The binder covers a mostly helical surface of a carrier domain-containing protein from Alphaproteobacteria. Leucine, isoleucine and methionine side chains give the site a hydrophobic character, with a serine, a histidine and charged residues set among them and in the adjoining loops.

Target sequence: MDTYAAATELAYPEISEIFADVFQHAGPLTRGTSPEDVSRWDSLQHIALIRALETTFAVRLSMDEMMEIRSVGDIERVLGRHGV

The binder is a nanobody (VHH) of 124 residues, starting from: QVQLQESGGGLVQPGGSLRLSCAASGFTDGIVILSWVRQAPGEGREWVSDIIVVLNMAFYADSVKGRFTIARDNVKNTLYLLMDSLKSDDTAVYYCARLDVDLDSGPMTITEHWGQGTQVTVSS

This is the structural model for those sequences.
């Protein structure tokens, strides 16, 4: 727990690194962070996000889960269901 | 064989609306992204909106959020861009594009297909 306040706000601190890599987004994240807050979150980068989540957390996301992910909060909920 | 043909452009007053269409035919396999991209006079291309077909998920550039809507008619294989609250800054040639995304061969590879464009002019 390197950044206690940020770790308390996000269950998965790895998400910040993924957002930096995929979207070139270095700003702080909240559970409400969505494509409306992230300029480079287009269709292609959405697919890249999914691949990065699958690789980082060793999970396989279903089509319904790919559609469900529209915010950082959605990512946390989906990962939680996978027991990560 | 992928074929893209845009239509629906024209002259419209500020605050007006237009609907662009793109007939998007051809064989599809894998992940397909359908996009609207525009180019104003003397400027580079600007991504406007796209949709991941299999997921039916749409994304928008900041400059058009809340004003433009991308939609797809699966029966007619037609992509639409519904443009509301048009501004002079929206004046551009609008291109329909299709990106075929291949994830099978290691690095993600993309094949692009482009239409000829349709002119939108927002002027009094």
């Amino acid at each position: 727990m390197d950044t206690y306040a940020a770790a308390t706000e996000l269950a998965y601190p790895e998400i910040s690194e993924i957002f930096a890599d995929v979207f070139q987004h270095a700003g702080p994240l909240t559970r409400g962070t969505s494509p409306e807050d992230v300029s480079r979150w287009d269709s292609l980068q959405h697919i890249a996000l999914i691949r990065a989540l699958e690789t980082t957390f060793a999970v396989r996301l279903s089509m319904d889960e790919m559609m469900e992910i529209r915010s950082v909060g959605d990512i946390e909920r989906v990962l939680g269901r996978h027991g990560v | 064989q992928v074929q893209l043909q845009e239509s629906g452009g024209g002259l419209v007053q500020p605050g007006g609306s237009l609907r662009l269409s793109c007939a998007a035919s051809g064989f599809t396999d894998g992940i397909v992204i359908l996009s609207w991209v525009r180019q104003a006079p003397g400027e580079g291309r600007e991504w406007v909106s796209d949709i991941i077909v299999v997921l039916n998920m749409a994304f928008y550039a900041d400059s058009v959020k809340g004003r433009f809507t991308i939609a797809r008619d699966n029966v007619k294989n037609t992509l639409y861009l519904l443009m509301d609250s048009l501004k002079s800054d929206d004046t551009a040639v609008y291109y329909c594009a299709r990106l075929d995304v291949d994830l099978d061969s290691g690095p993600m590879t993309i094949t692009e297909h482009w239409g000829q464009g349709t002119q939108v002019t927002v002027s009094s």

Numbering is sequential along each chain and follows no antibody scheme. All structures and binding outcomes here are computational estimates, and none has been measured. Each candidate is built on the working design, the best so far, and compared with it.

The first candidate is M57→Y in the binder's CDR2, where methionine lies against target H46 and R70. It ranks worse and is set aside. The tyrosine keeps both neighbours and hydrogen-bonds to the backbone of target I69, while the backbone of binder L103 gains a hydrogen bond to target R51. These contacts do not explain the decline, though a rigid ring may fit less comfortably than flexible methionine.

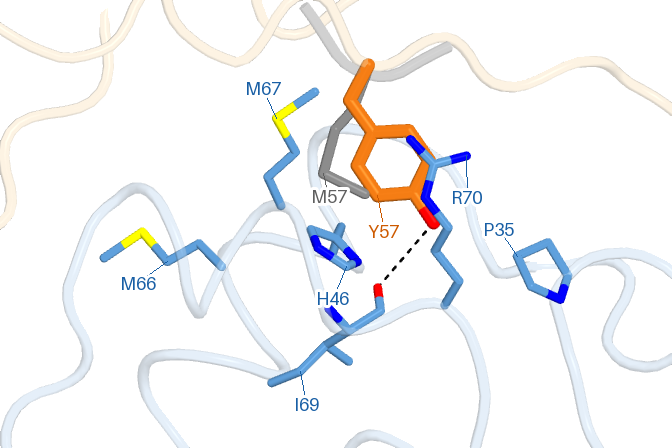
M57→Y near target H46, I69 and R70, with the old side chain gray, the new one orange and target residues blue. Only one of the repeated predictions is pictured each time, with dashes for its possible hydrogen bonds; the description keeps to bonds found in a majority of the models.

F59→Q, also in CDR2, replaces a ring that touches target P35, W41, D42, S43 and H46. Predicted affinity decreases sharply, and F59 stays. The model cannot place this binder reliably, so its contacts are unknown. Glutamine probably cannot replace the broad, flat surface that phenylalanine lays across this stretch.

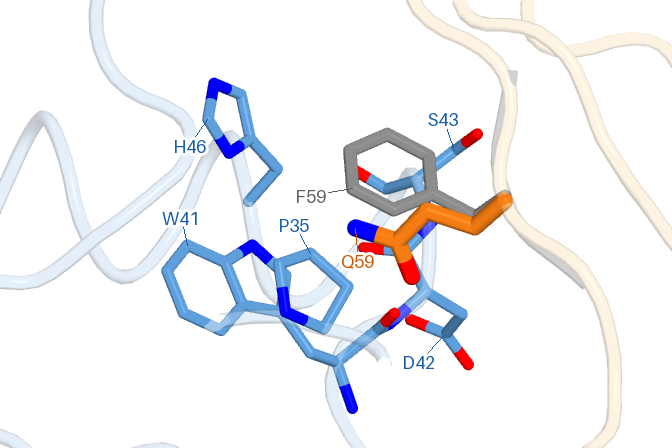
F59→Q laid onto the earlier design's pose, with target P35, W41, D42, S43 and H46.

Binder L55, in CDR2, rests on a cluster of target methionines, M63, M66 and M67. With L55→Q the binder is less likely to bind, by the model, and the mutation is dropped. No dependable pose emerges. One possibility is that the amide gives up water beside these nonpolar side chains and gets little in return.

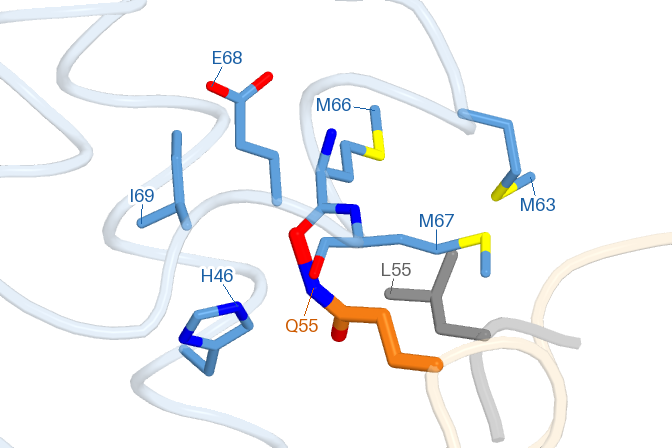
L55→Q beside target M63, M66 and M67.

I33→T shortens a CDR1 side chain that contacts target S43 and L44. The ranking is about the same, so the working design keeps isoleucine. Threonine still meets S43 but loses L44, and binder V101 picks up target I47. Because threonine is also branched at the beta carbon, it may preserve enough of the original shape.

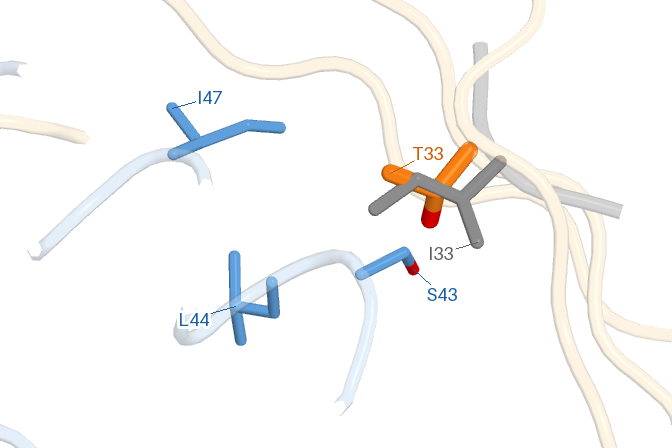
I33→T with target S43, L44 and I47.

At the same position, I33→W puts an indole where isoleucine meets target S43 and L44. This candidate ranks far worse and is discarded. Its placement on the target is uncertain, but the likely problem is a large ring in a space suited to a compact side chain.

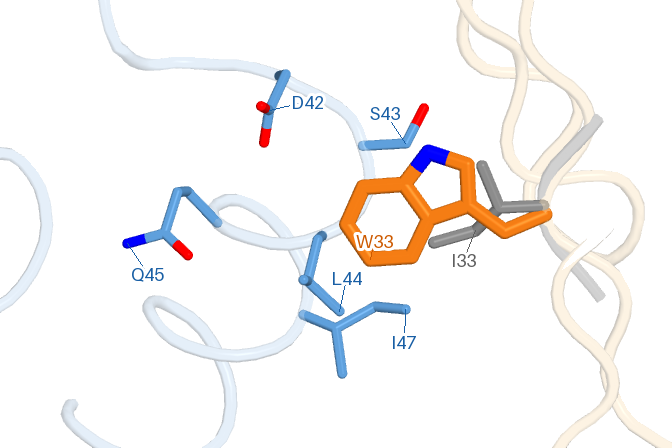
I33→W laid onto the earlier design's pose, near target S43, L44 and I47.

I52→Y changes a CDR2 residue seated against target S43, H46 and I47. The binder is predicted to bind much more weakly, and I52 is retained. There is no trustworthy complex to inspect. Isoleucine sits near the middle of the site, where a longer aromatic side chain could hold the binder away from the helix.

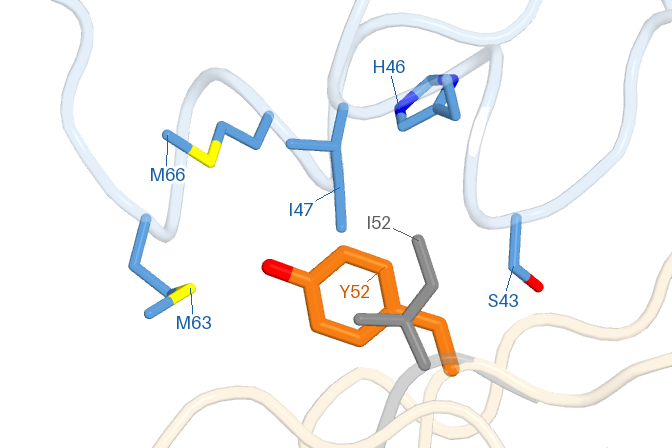
I52→Y among target S43, H46, I47, M63 and M66.

L55→N exchanges the leucine on target M63, M66 and M67 for a short amide. Predicted affinity decreases, leaving the working design unchanged. As with glutamine, the model settles on no clear pose, and the two results together suggest that amides suit this methionine patch poorly.

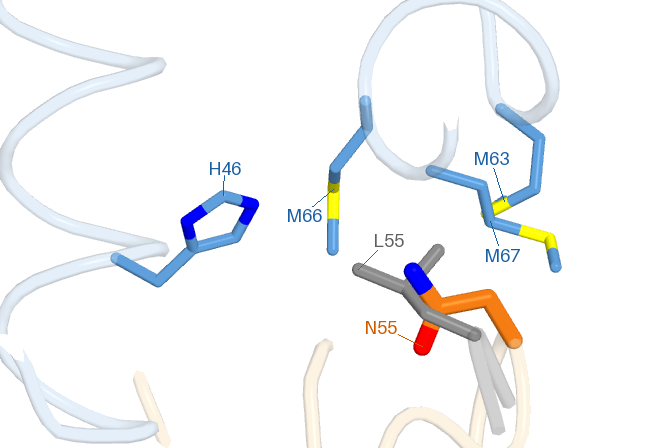
L55→N next to target H46, M63, M66 and M67.

F59→Y adds a hydroxyl to the binder ring that spans target P35, W41, D42, S43 and H46. By the model, binding is about as likely as before, and phenylalanine stays. Tyrosine preserves all of that packing and forms a hydrogen bond to H46. The ring appears to be what matters, and the new bond may only repay the cost of taking the hydroxyl out of water.

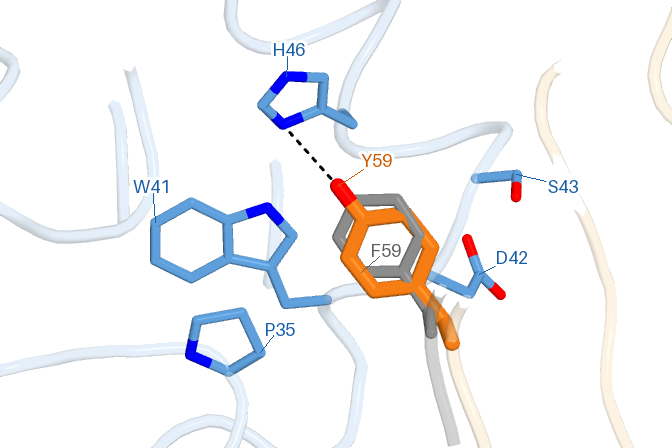
F59→Y against target P35, W41, D42, S43 and H46.

I33→N places an amide at the binder's contact with target S43 and L44. The candidate ranks far worse and is not kept. No reliable pose is found. Asparagine is close in size to the tolerated threonine, so bulk is an unlikely cause; its greater polarity and lack of a beta branch are more plausible.

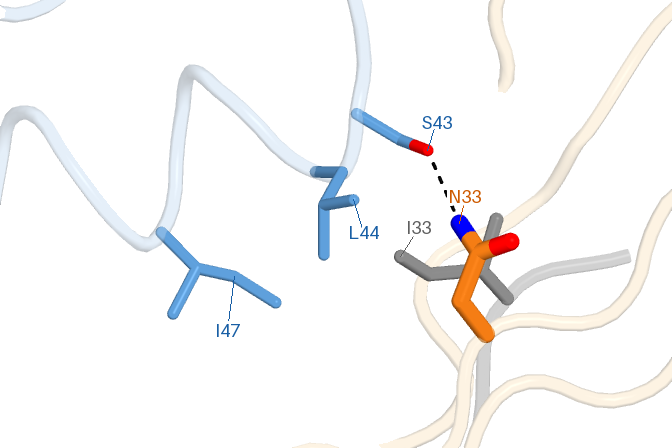
I33→N beside target S43, L44 and I47.

The next candidate pairs L55→R with G106→L. Binder L55 lies on target M63, M66 and M67, while G106, in CDR3, only grazes target R51. Predicted affinity is essentially unchanged, and neither mutation is adopted. Arginine keeps contact with M67 and forms a salt bridge with target D64, while L106 hardly engages R51. Nearby, binder I31 gains M63 as V54 loses it, and I52 trades target I47 for M67. The salt bridge may offset lost packing, but the two mutations cannot be judged separately.

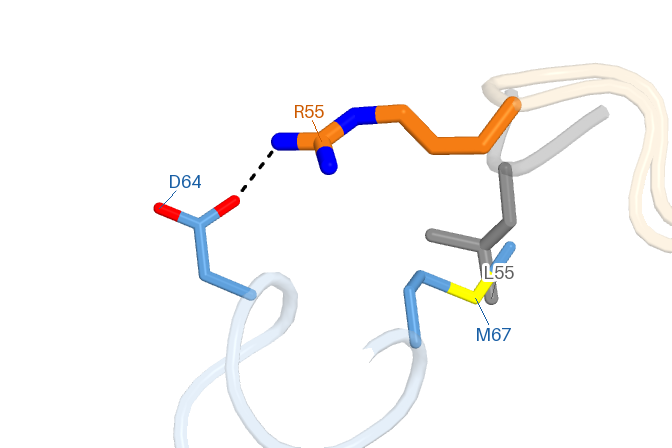
L55→R with target D64 and M67, the old binder laid onto the new pose.

L103→F and I110→V come together in CDR3. Binder L103 makes only glancing contact with target I47 and R51, and I110 leans on target L44. The pair ranks better and enters the working design. F103 now lies against I47 and R51, with a hydrogen bond from its backbone to R51, while V110 keeps L44. The ring plausibly covers the isoleucine and the arginine's hydrocarbon stem more fully, though neither mutation is tested alone and the credit belongs to the pair.

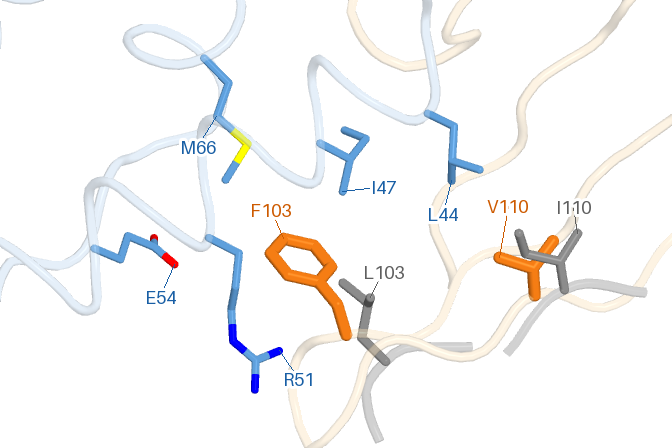
L103→F and I110→V with target L44, I47, R51 and E54.

L55→G removes the binder side chain that covers target M63, M66 and M67. The ranking hardly moves, and leucine remains. Glycine just brushes M67. Binder I31 gains M63, and I33 and V101 reach target I47 as I52 loses it. Leucine therefore seems dispensable, perhaps because neighbours compensate, and the amides may have suffered more from what they added than from what they removed.

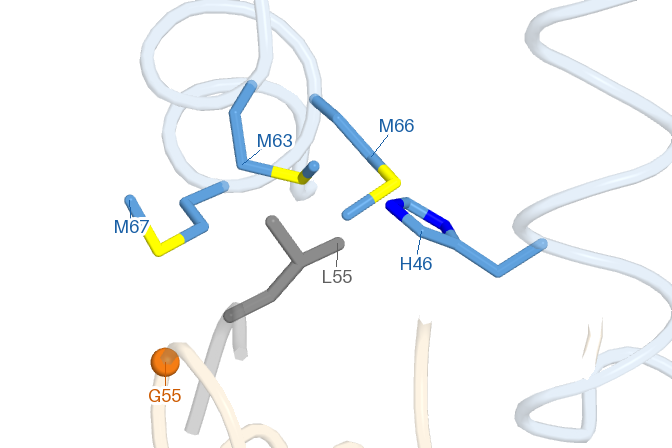
L55→G near target H46, M63, M66 and M67.

G106→D adds a carboxylate where the binder's glycine now hydrogen-bonds through its backbone to target R51. This candidate is predicted to bind more tightly and becomes the working design. D106 forms a salt bridge with R51, the backbone of binder S105 bonds to the same arginine, and F103 extends onto target I50 and E54. Binder K65 loses its hydrogen bond to the target P35 backbone, and M108 leaves target L44. Pairing the charge of R51, with the loop settling around it, probably outweighs those losses.

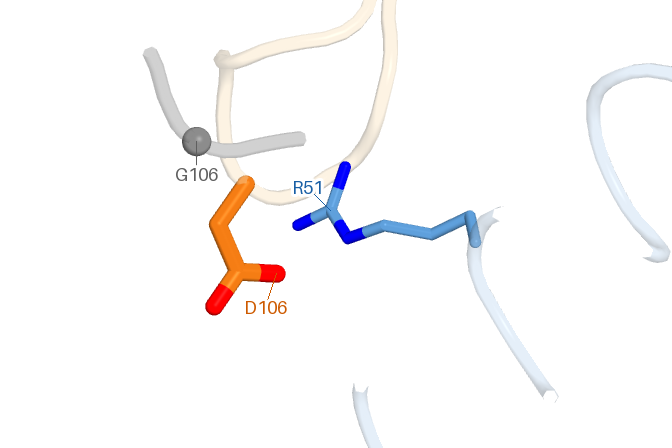
G106→D with target R51.

M57→W and F59→I alter CDR2 together. Binder M57 currently touches target H46, M67 and R70, and F59 covers P35, W41, D42, S43 and H46. Predicted affinity decreases steeply, and both mutations are dropped. The pose is too uncertain to read. Earlier candidates make both a ring at 57 and the loss of one at 59 suspect, so either or both could be responsible.

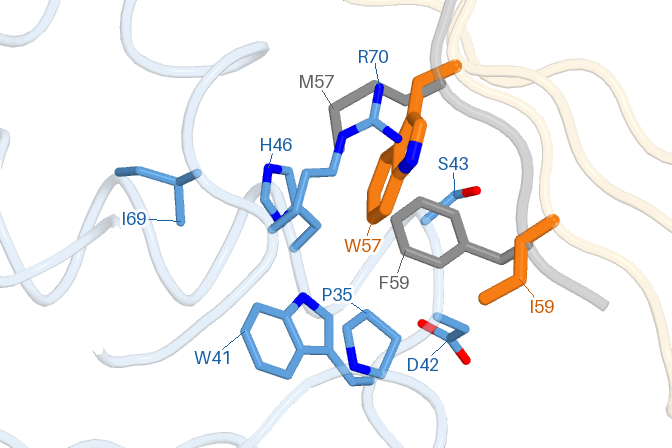
M57→W and F59→I with target P35, W41, H46 and R70.

In CDR1, I31→F enlarges a residue that contacts target I47. The model finds this binder more likely to bind, and the mutation is carried forward. Phenylalanine keeps I47 and reaches target M63 and M66, while binder I33 and V101 also close on I47. The ring seems to bridge neighbouring hydrophobic patches that isoleucine covers less well.

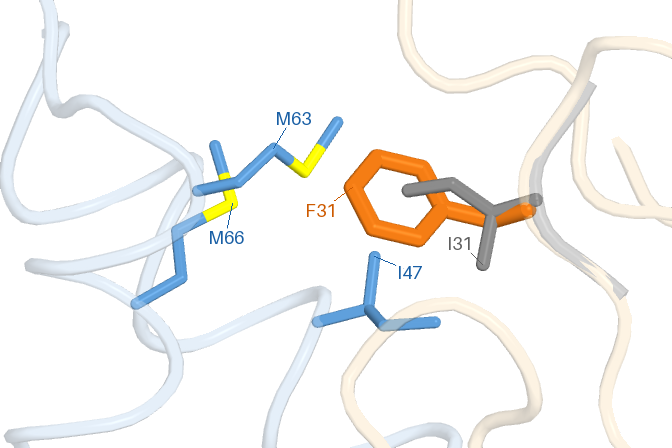
I31→F with target I47, M63 and M66.

V54→K and F59→E introduce charges into CDR2, where valine touches target M63 and phenylalanine lies across P35, W41, D42, S43 and H46. The candidate ranks far worse, so the working design stands. The model offers no convincing complex. Glutamate would remove the ring and bring a negative charge near D42, and lysine would put a charge beside a methionine, but their shares of the loss are unknown.

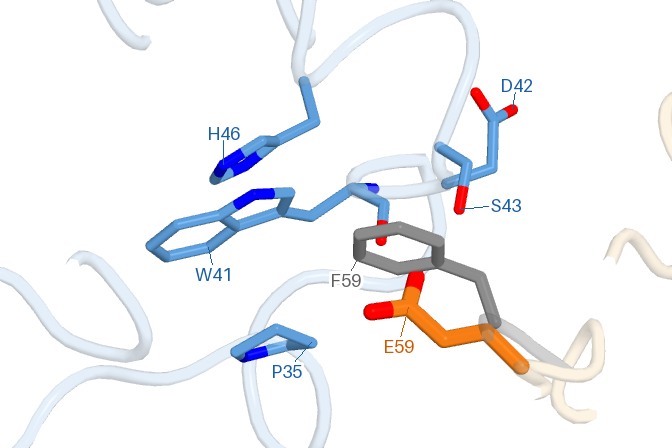
F59→E near target P35, W41, D42, S43 and H46.

L99→R changes a CDR3 residue that has no consistent contact with the target. Predicted affinity increases, and arginine joins the working design. R99 hydrogen-bonds to target S43, binder V101 gains target L44, and the backbone of binder L55 bonds to target R70. Binder F31 loses target M63, and framework W47 loses target D42. Binder D50 also no longer sits close to the like-charged D42, so the gain may reflect relief of that repulsion as well as the new bonds.

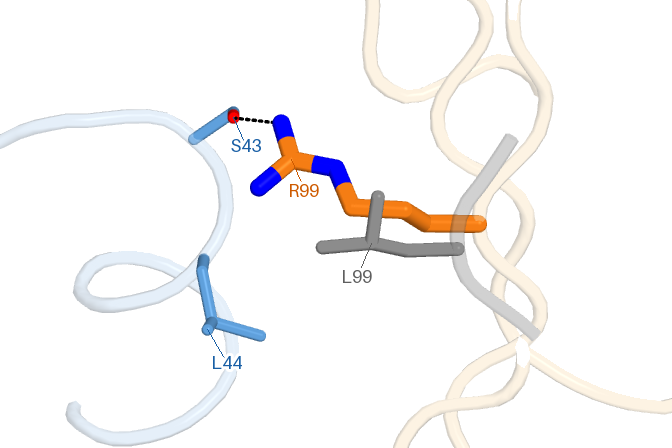
L99→R beside target S43 and L44.

M57→Q replaces the binder methionine against target H46 and R70 with a polar side chain of similar length. It is predicted to bind more weakly, and methionine is kept. Glutamine touches H46 and hydrogen-bonds to both H46 and the backbone of target I69, but the packing against R70 disappears, as does the bond from binder L55 to R70. As with tyrosine, added hydrogen bonds seem a poor substitute for methionine's pliable, nonpolar fit.

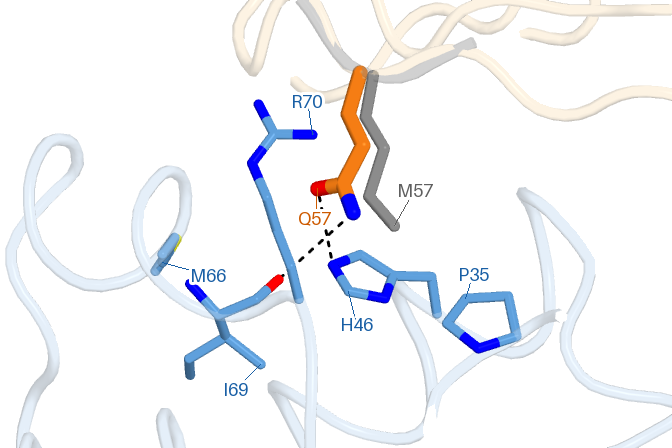
M57→Q with target H46, I69 and R70.

The best design overall carries I31→F, L99→R, L103→F, G106→D and I110→V. It ranks far better than the starting nanobody, and its interface is predicted with confidence.

Final sequence: QVQLQESGGGLVQPGGSLRLSCAASGFTDGFVILSWVRQAPGEGREWVSDIIVVLNMAFYADSVKGRFTIARDNVKNTLYLLMDSLKSDDTAVYYCARRDVDFDSDPMTVTEHWGQGTQVTVSS

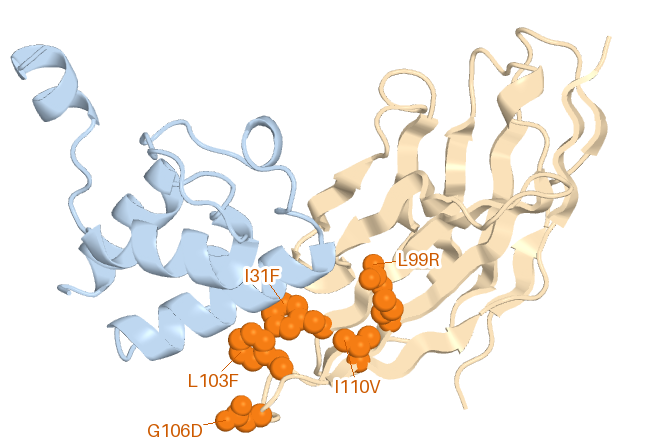
The whole final complex, with the target pale blue, the binder pale orange and the side chains that differ from the start as orange spheres.

Against this target, the predictions favor close nonpolar packing around S43, L44, H46 and I47, with aromatic rings on either side. Binder position 59 calls for phenylalanine or tyrosine over target P35 and W41 through S43. Phenylalanine at binder 31 links target I47 to the methionine patch. Phenylalanine at 103, introduced together with valine at 110, covers the target helix from I47 to E54. At the centre, compact branched residues are favored: isoleucine or threonine at binder 33, and isoleucine at 52. Methionine is the best residue tried at 57, while 55 accepts leucine or even glycine.

The favored polar mutations are aspartate at binder 106, paired with target R51, and arginine at 99, reaching target S43 next to the acidic D42. Both occupy positions that had little side-chain packing to lose. The predictions argue against large rings at 33, 52 and 57, and against amides at 33, 55, 57 and 59. Where a nonpolar side chain already fits this surface, an extra hydrogen bond is not by itself a reason to expect tighter binding.